The target is a putative pterin-4-alpha-carbinolamine dehydratase from Alphaproteobacteria.

Target sequence: MHKLKENELLALTQDCPRWKIDPDGKSIRADLSFADFKAAFAFMVAVAAEADRLDHHPEWFNVYNRVQIRLTTHDADAVTDRDQALARFIEQAALSSGVSPATSPA

Starting minibinder sequence: SWLEKLKRFLRKLEKLPPEEKQKFVEENRELLKEIMREYFAGRGVTEEEIDKQIDGIIEVAPFAEPFLLYLRFQIKSNQ

Computed backbone of the complex, before any changes:
Amino acid sequence: MHKLKENELLALTQDCPRWKIDPDGKSIRADLSFADFKAAFAFMVAVAAEADRLDHHPEWFNVYNRVQIRLTTHDADAVTDRDQALARFIEQAALSSGVSPATSPA
Amino acid sequence: SWLEKLKRFLRKLEKLPPEEKQKFVEENRELLKEIMREYFAGRGVTEEEIDKQIDGIIEVAPFAEPFLLYLRFQIKSNQ
């Protein structure tokens, strides 16, 4: 387990633009929107399976078509390579389920 | 608590054949609304949004393995 350095965190958010670094630098968050519950459900099932495989789980909140996710490694009180791996999977799984663009017009 | 109610609901659902799961979810709509109101309390979620979520849940209930994984994960992500 490896705590990400600042440059590694920035590179992650550049590679995966839906992820934002929290102000304290200890977690990352994504706020994802899908077309409907069925798309969000397919995404969440895919993430749940990978989280179980990695033995590393996000904090999340789902309302209908929206999924809000927080990644951190509690034991490290930081973002680690375990969070990085899951964040990259989540970015790809979201694209596969038709997630809205990283910046949604209001 | 909503979490204890959801765990009990899941245990009952797991025992049912896949073809009976959708009917069970439909028959328990009001319990699911109660659970969701507690889960969403203070988050600005409307009754309409809760109804939409339940409609979606009923639609996916026949996909037994993925649906159970979804419910277990909701429990796990909130403990």

All structures and outcomes here are computed predictions, not experimental measurements.

## Variant 1

The binder receives glutamine in place of Phe67, a helix 4 residue resting against target Phe41. If this mutation is made, binding is predicted to be poorer. The variant has no reliable placement on the target, perhaps because a polar amide is a poor partner for an aromatic ring. The starting design remains the incumbent, the best design so far, on which each variant is built.

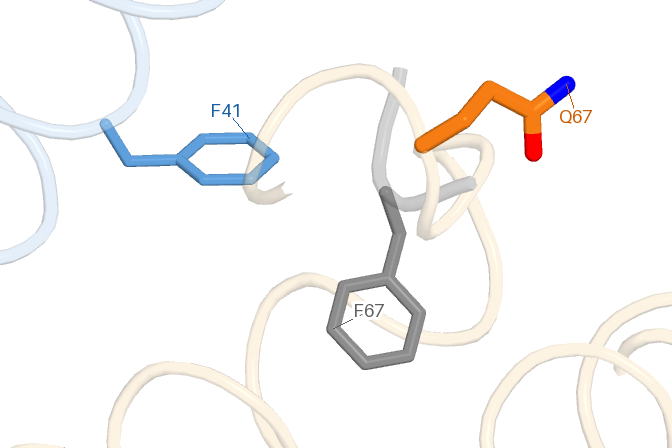
Glutamine (orange) in place of Phe67 (gray) beside target Phe41 (blue), with the variant overlaid on the earlier design's pose. Dashes in these pictures mark polar contacts in a single prediction; the discussion ignores those that don't recur across predictions.

## Variant 2

Phenylalanine replaces Arg43, alanine Val45, leucine Val60 and tyrosine Phe67. On the target, the old residues touch, respectively, Phe61, Val63, both Phe37 and Phe41, and Phe41. The predicted direction for binding is downward. No dependable complex emerges, and the loss cannot be assigned to any one mutation.

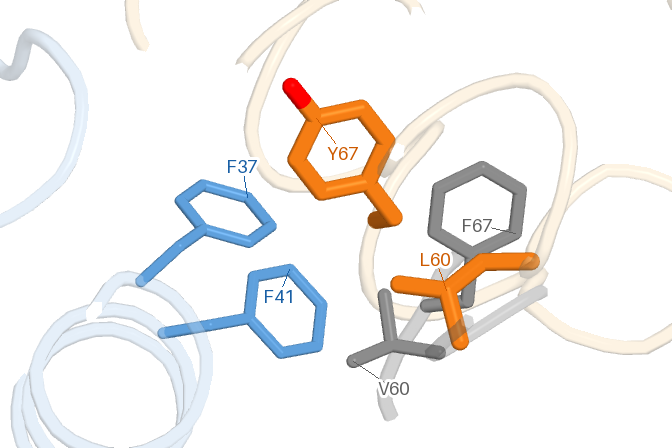
Leucine in place of Val60 and tyrosine in place of Phe67, near target Phe37 and Phe41.

## Variant 3

Methionine goes in place of Phe73, which reaches from helix 4 to target Ala48, Ala51, His57, Pro58 and Trp60. The mutation leaves predicted binding essentially unchanged. Methionine meets the same residues, suggesting that this patch does not require a ring. A tie does not displace the incumbent.

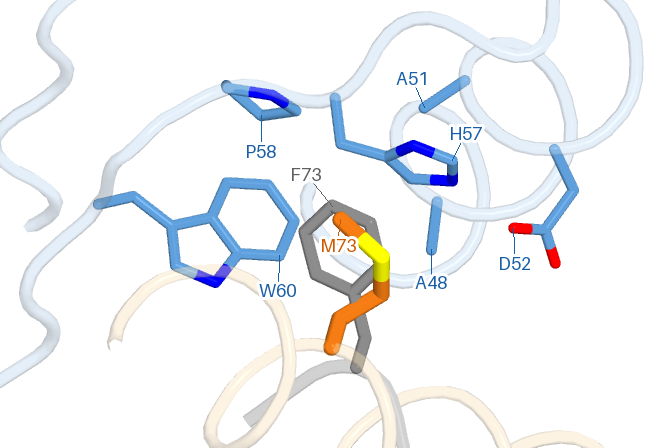
Methionine in place of Phe73, among target Ala48, Ala51, His57, Pro58 and Trp60.

## Variant 4

Tyrosine replaces both Phe40 and Phe73, and lysine replaces Gly56. Binder Phe40 lies against target Phe61 and Val63, binder Phe73 occupies the patch around target Trp60, and the glycine grazes target Phe37. Where these mutations are made, predicted affinity slips, and the binding geometry becomes uncertain. Buried hydroxyls or crowding at position 56 could be responsible.

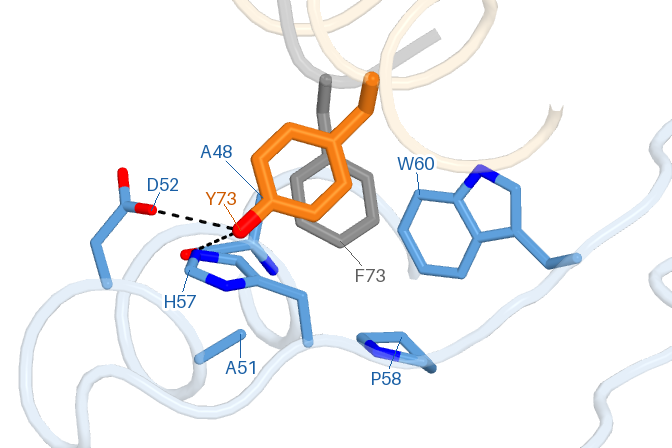
Tyrosine in place of Phe73, among target Ala48, Asp52, His57 and Trp60.

## Variant 5

Isoleucine replaces Phe40, phenylalanine Lys52, tryptophan Glu59 and threonine Lys76. The first three old residues meet target Phe61 and Val63, Tyr64, and, faintly, Lys38. Binder Lys76 forms a salt bridge to target Asp52 and a hydrogen bond to target His57. Predicted binding by this variant trails the incumbent's by a wide margin, with no trustworthy bound structure. Removing the salt bridge is one plausible cause among several.

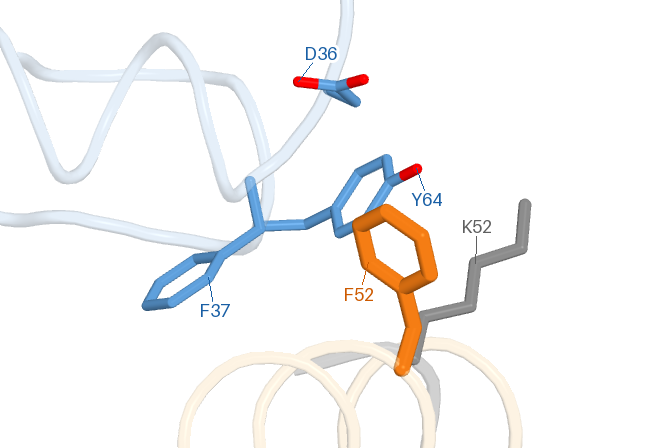
Phenylalanine in place of Lys52, overlaid on the earlier pose near target Asp36, Phe37 and Tyr64.

## Variant 6

Methionine stands in place of Arg43, a loop residue lying against target Phe61. If this mutation is made, binding is expected to be comparable, so arginine stays. Methionine keeps the contact, which probably depends on a long side chain more than on charge.

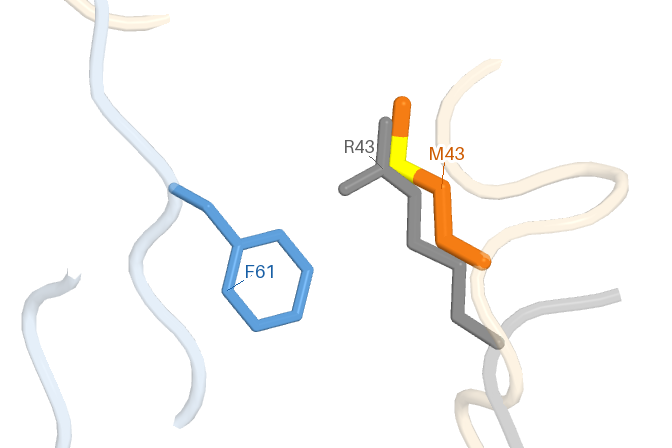
Methionine in place of Arg43, beside target Phe61.

## Variant 7

Helix 3 takes glutamine in place of Gly56, which only brushes target Phe37. Computed binding moves downward, and the variant cannot be placed with confidence. The helix may pass too close to the target here to admit a long side chain.

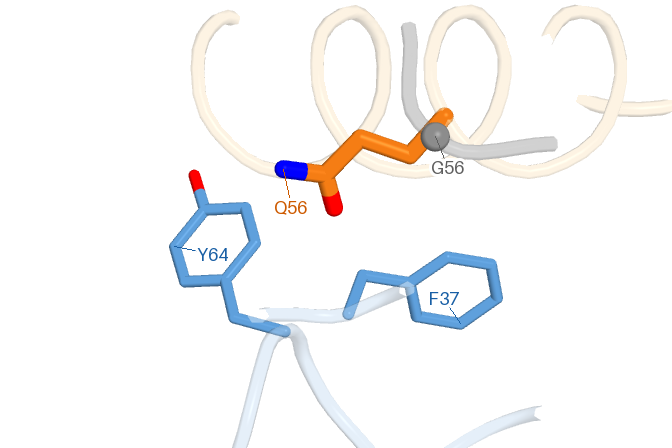
Glutamine in place of Gly56, near target Phe37 and Tyr64.

## Variant 8

Tyrosine goes in place of Leu69, which sits in helix 4 over target Ala48 and Ala49. This leaves modelled binding about the same, and leucine is retained. Tyrosine touches both alanines and target Asp52, hydrogen bonding to the alanine backbones and the aspartate. These bonds may merely repay the cost of displacing water.

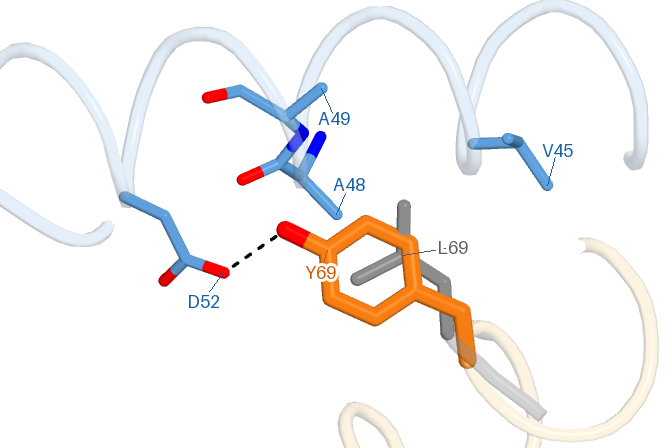
Tyrosine in place of Leu69, near target Val45, Ala48, Ala49 and Asp52.

## Variant 9

Helix 3 takes histidine in place of Gln53, which touches target Phe37 and hydrogen bonds to target Asn62 and the backbone of target Tyr64. Where this mutation is made, predicted affinity climbs sharply, and the variant becomes the incumbent.

Histidine gives up the Asn62 hydrogen bond, keeps the backbone one, and nestles against target Phe37, Asn62, Val63 and Tyr64. Its flat, polar ring probably fills this site better while still satisfying the backbone. Elsewhere, binder Phe63 now meets target Lys38, and binder Ser77 hydrogen bonds to the backbone of target Trp60.

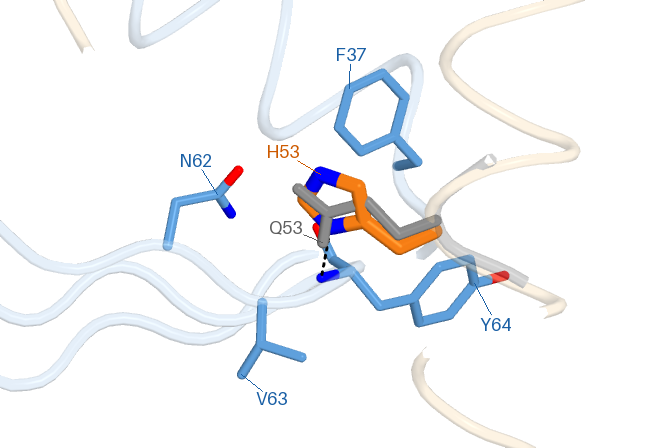
Histidine in place of Gln53, among target Phe37, Asn62, Val63 and Tyr64.

## Variant 10

Tyrosine stands in place of Phe63, the loop residue against target Lys38. Predicted binding by this variant resembles that of the incumbent, which stays. Tyrosine adds a hydrogen bond to the lysine, and binder Glu49 gains a salt bridge to target Arg66. Competition from water may make both worth little.

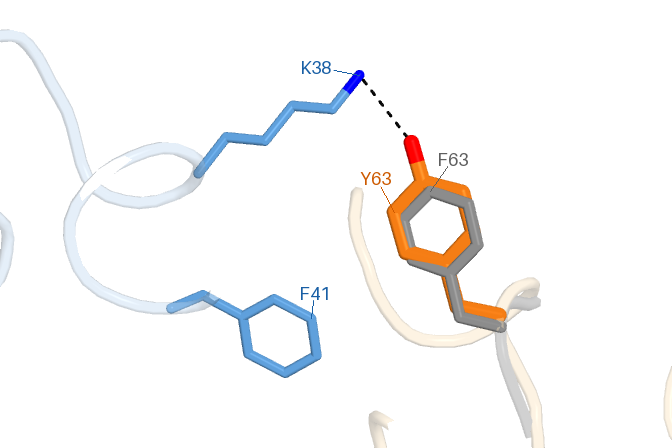
Tyrosine in place of Phe63, near target Lys38 and Phe41.

## Variant 11

Glutamate goes in place of Ala41, a loop residue with no persistent target contact. If this mutation is made, binding is predicted to be better, and it is carried forward. Glutamate also makes no lasting contact, and a salt bridge from binder Glu59 to target Lys38 disappears, so the contacts do not explain the gain.

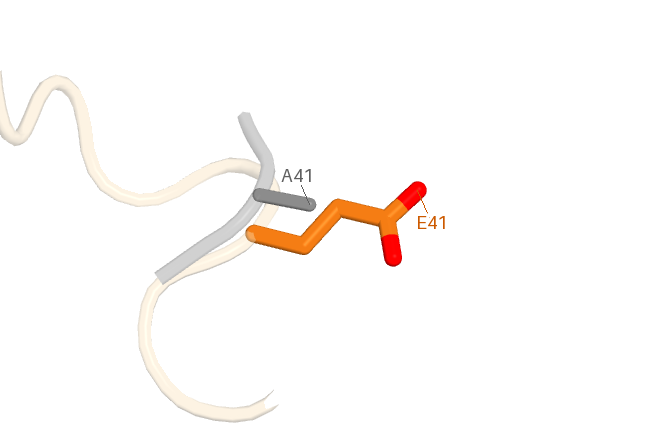
Glutamate in place of Ala41, with no target residue near enough to draw.

## Variant 12

Alanine replaces Lys15, glutamine Ile57 and tyrosine Phe63. The lysine does not engage the target, the isoleucine touches target Phe37, and the phenylalanine touches target Lys38. Predicted binding shows no clear shift, so the incumbent stands. Glutamine keeps its predecessor's contact, tyrosine hydrogen bonds to target Lys38, and binder Phe67 regains contact with target Phe41. Position 57 apparently tolerates a polar residue.

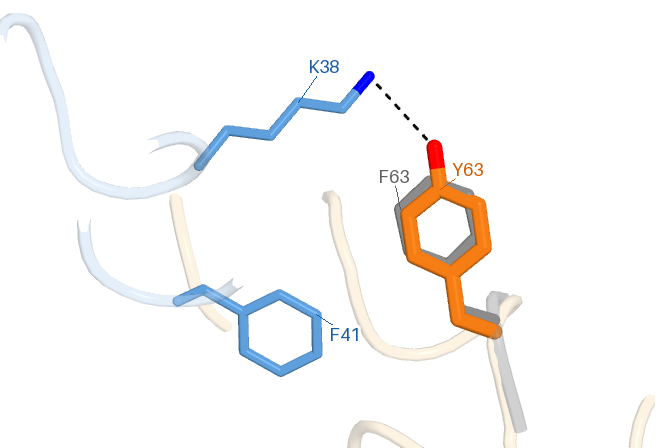
Tyrosine in place of Phe63, beside target Lys38 and Phe41.

## Variant 13

Glutamine replaces both Tyr39 and Ile57, tyrosine replaces Phe63, and aspartate replaces Pro66. Binder Tyr39, in helix 2, touches target Phe61 and hydrogen bonds to the backbone of target Asn62. The isoleucine and phenylalanine meet target Phe37 and Lys38, and the proline, in helix 4, meets target Phe41 and Val45. Together the mutations strengthen predicted binding, and all enter the incumbent.

In the binder, Gln39 disengages, Tyr63 only skims the lysine, Gln57 and Asp66 keep their predecessors' partners, and Phe67 again gains target Phe41. Since the mutations at 57 and 63 also appear in the tied variant 12, position 39 or 66 may matter more, though neither is isolated.

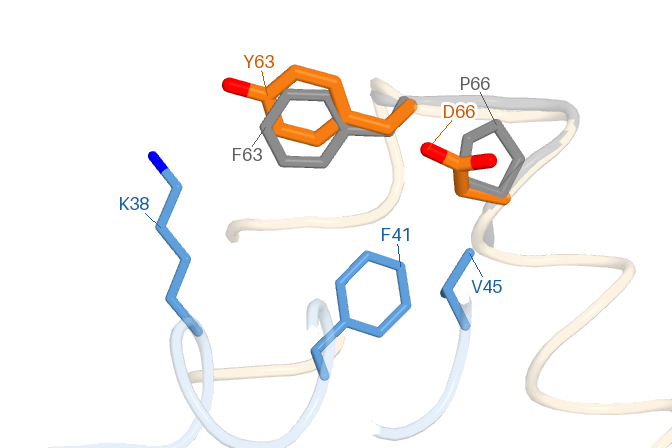
Aspartate in place of Pro66 and tyrosine in place of Phe63, near target Lys38, Phe41 and Val45.

## Variant 14

Lysine replaces Glu26, which has no regular target partner, and alanine replaces both Phe73 and Gln74. The phenylalanine fills the patch around target Trp60, and the glutamine hydrogen bonds to that tryptophan. Where these mutations are made, computed affinity climbs, and all are kept.

Binder Lys26 stays unengaged, Ala73 contacts only the tryptophan, and Ala74 scarcely reaches it. Binder Ser77 regains its hydrogen bond to the tryptophan's backbone. Smaller, helix-favoring side chains may let helix 4 seat better, although the charge reversal could also contribute.

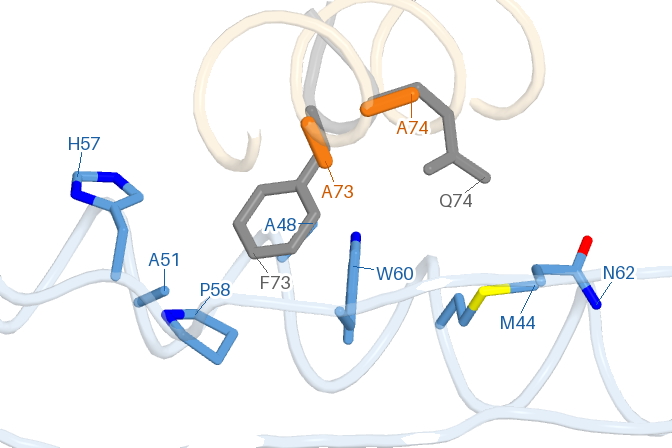
Alanine in place of Phe73 and Gln74, near target Met44, Ala48, His57, Trp60 and Asn62.

## Variant 15

Glutamine stands in place of Asn78, which grazes target Trp60 and Phe61 from the end of helix 4. Modelled binding by this variant resembles the incumbent's, so asparagine stays. The contacts remain faint, suggesting that a longer amide adds little here.

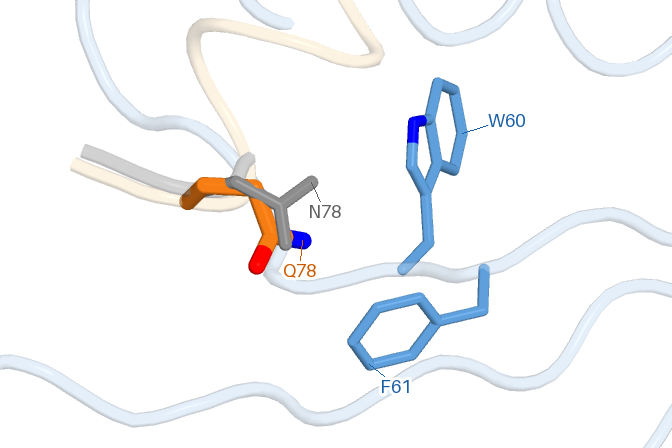
Glutamine in place of Asn78, near target Trp60 and Phe61.

## Variant 16

Leucine replaces Lys52, phenylalanine Tyr63, glycine Asp66 and valine Phe67. On the target, the old residues touch, respectively, Tyr64, Lys38 (lightly), both Phe41 and Val45, and Phe41. If these mutations are made, binding is predicted to be far poorer.

Leucine keeps target Tyr64, and phenylalanine and valine meet target Phe41, but glycine hardly reaches its partners, and binder Leu69 loses target Ala48 and Ala49. New contacts from binder Glu49 to target Val63 and from binder Lys76 to target His57 do not compensate. Glycine and valine, both poor helix formers, may unsettle helix 4.

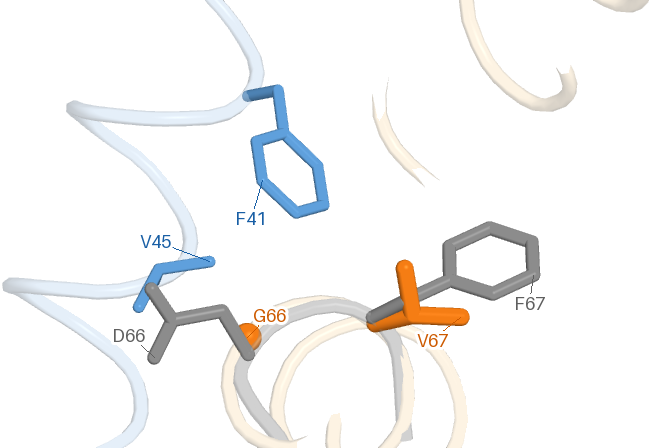
Glycine in place of Asp66 and valine in place of Phe67, near target Phe41 and Val45.

## What the predictions favor

The best design is variant 14, predicted to bind far better than the start, with a confidently modelled interface. It combines the mutations of variants 9, 11, 13 and 14.

Final sequence: SWLEKLKRFLRKLEKLPPEEKQKFVKENRELLKEIMREQFEGRGVTEEEIDKHIDGQIEVAPYAEDFLLYLRAAIKSNQ

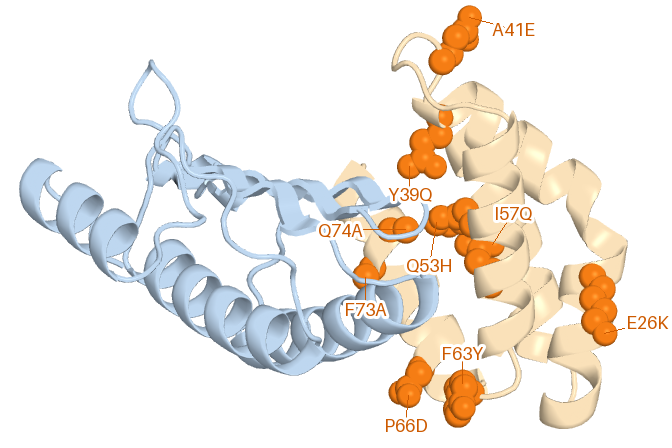
The final complex, with the target pale blue, the binder pale orange and side chains that differ from the start as orange spheres.

The predictions favor hydrophobic cover for the target's aromatic surface. Binder Val60, Phe67 and Tyr70 cover the patch formed by target Phe37 and Phe41, while binder Phe40, Val45 and a long side chain at 43 cover target Phe61 and Val63. Binder Leu69 lies over target Ala48 and Ala49.

Polar anchors complete the interface. The clearest single gain is histidine at binder position 53, which combines ring packing with a hydrogen bond to the backbone of target Tyr64. Binder Tyr70, Lys76 and Ser77 bond to target Asn62, Asp52 and the Trp60 backbone, respectively. Binder position 73 needs no ring. Alanines at 73 and 74, glutamine at 57 and aspartate at 66 are favored in the combinations tried, and glutamate at 41 helps for no evident structural reason.

The predictions argue against glutamine in place of binder Phe67 or a long side chain in place of Gly56. Less certainly, they discourage removing Lys76 or putting poor helix formers at 66 and 67. Extra hydrogen bonds from positions 63 and 69 bring no predicted advantage.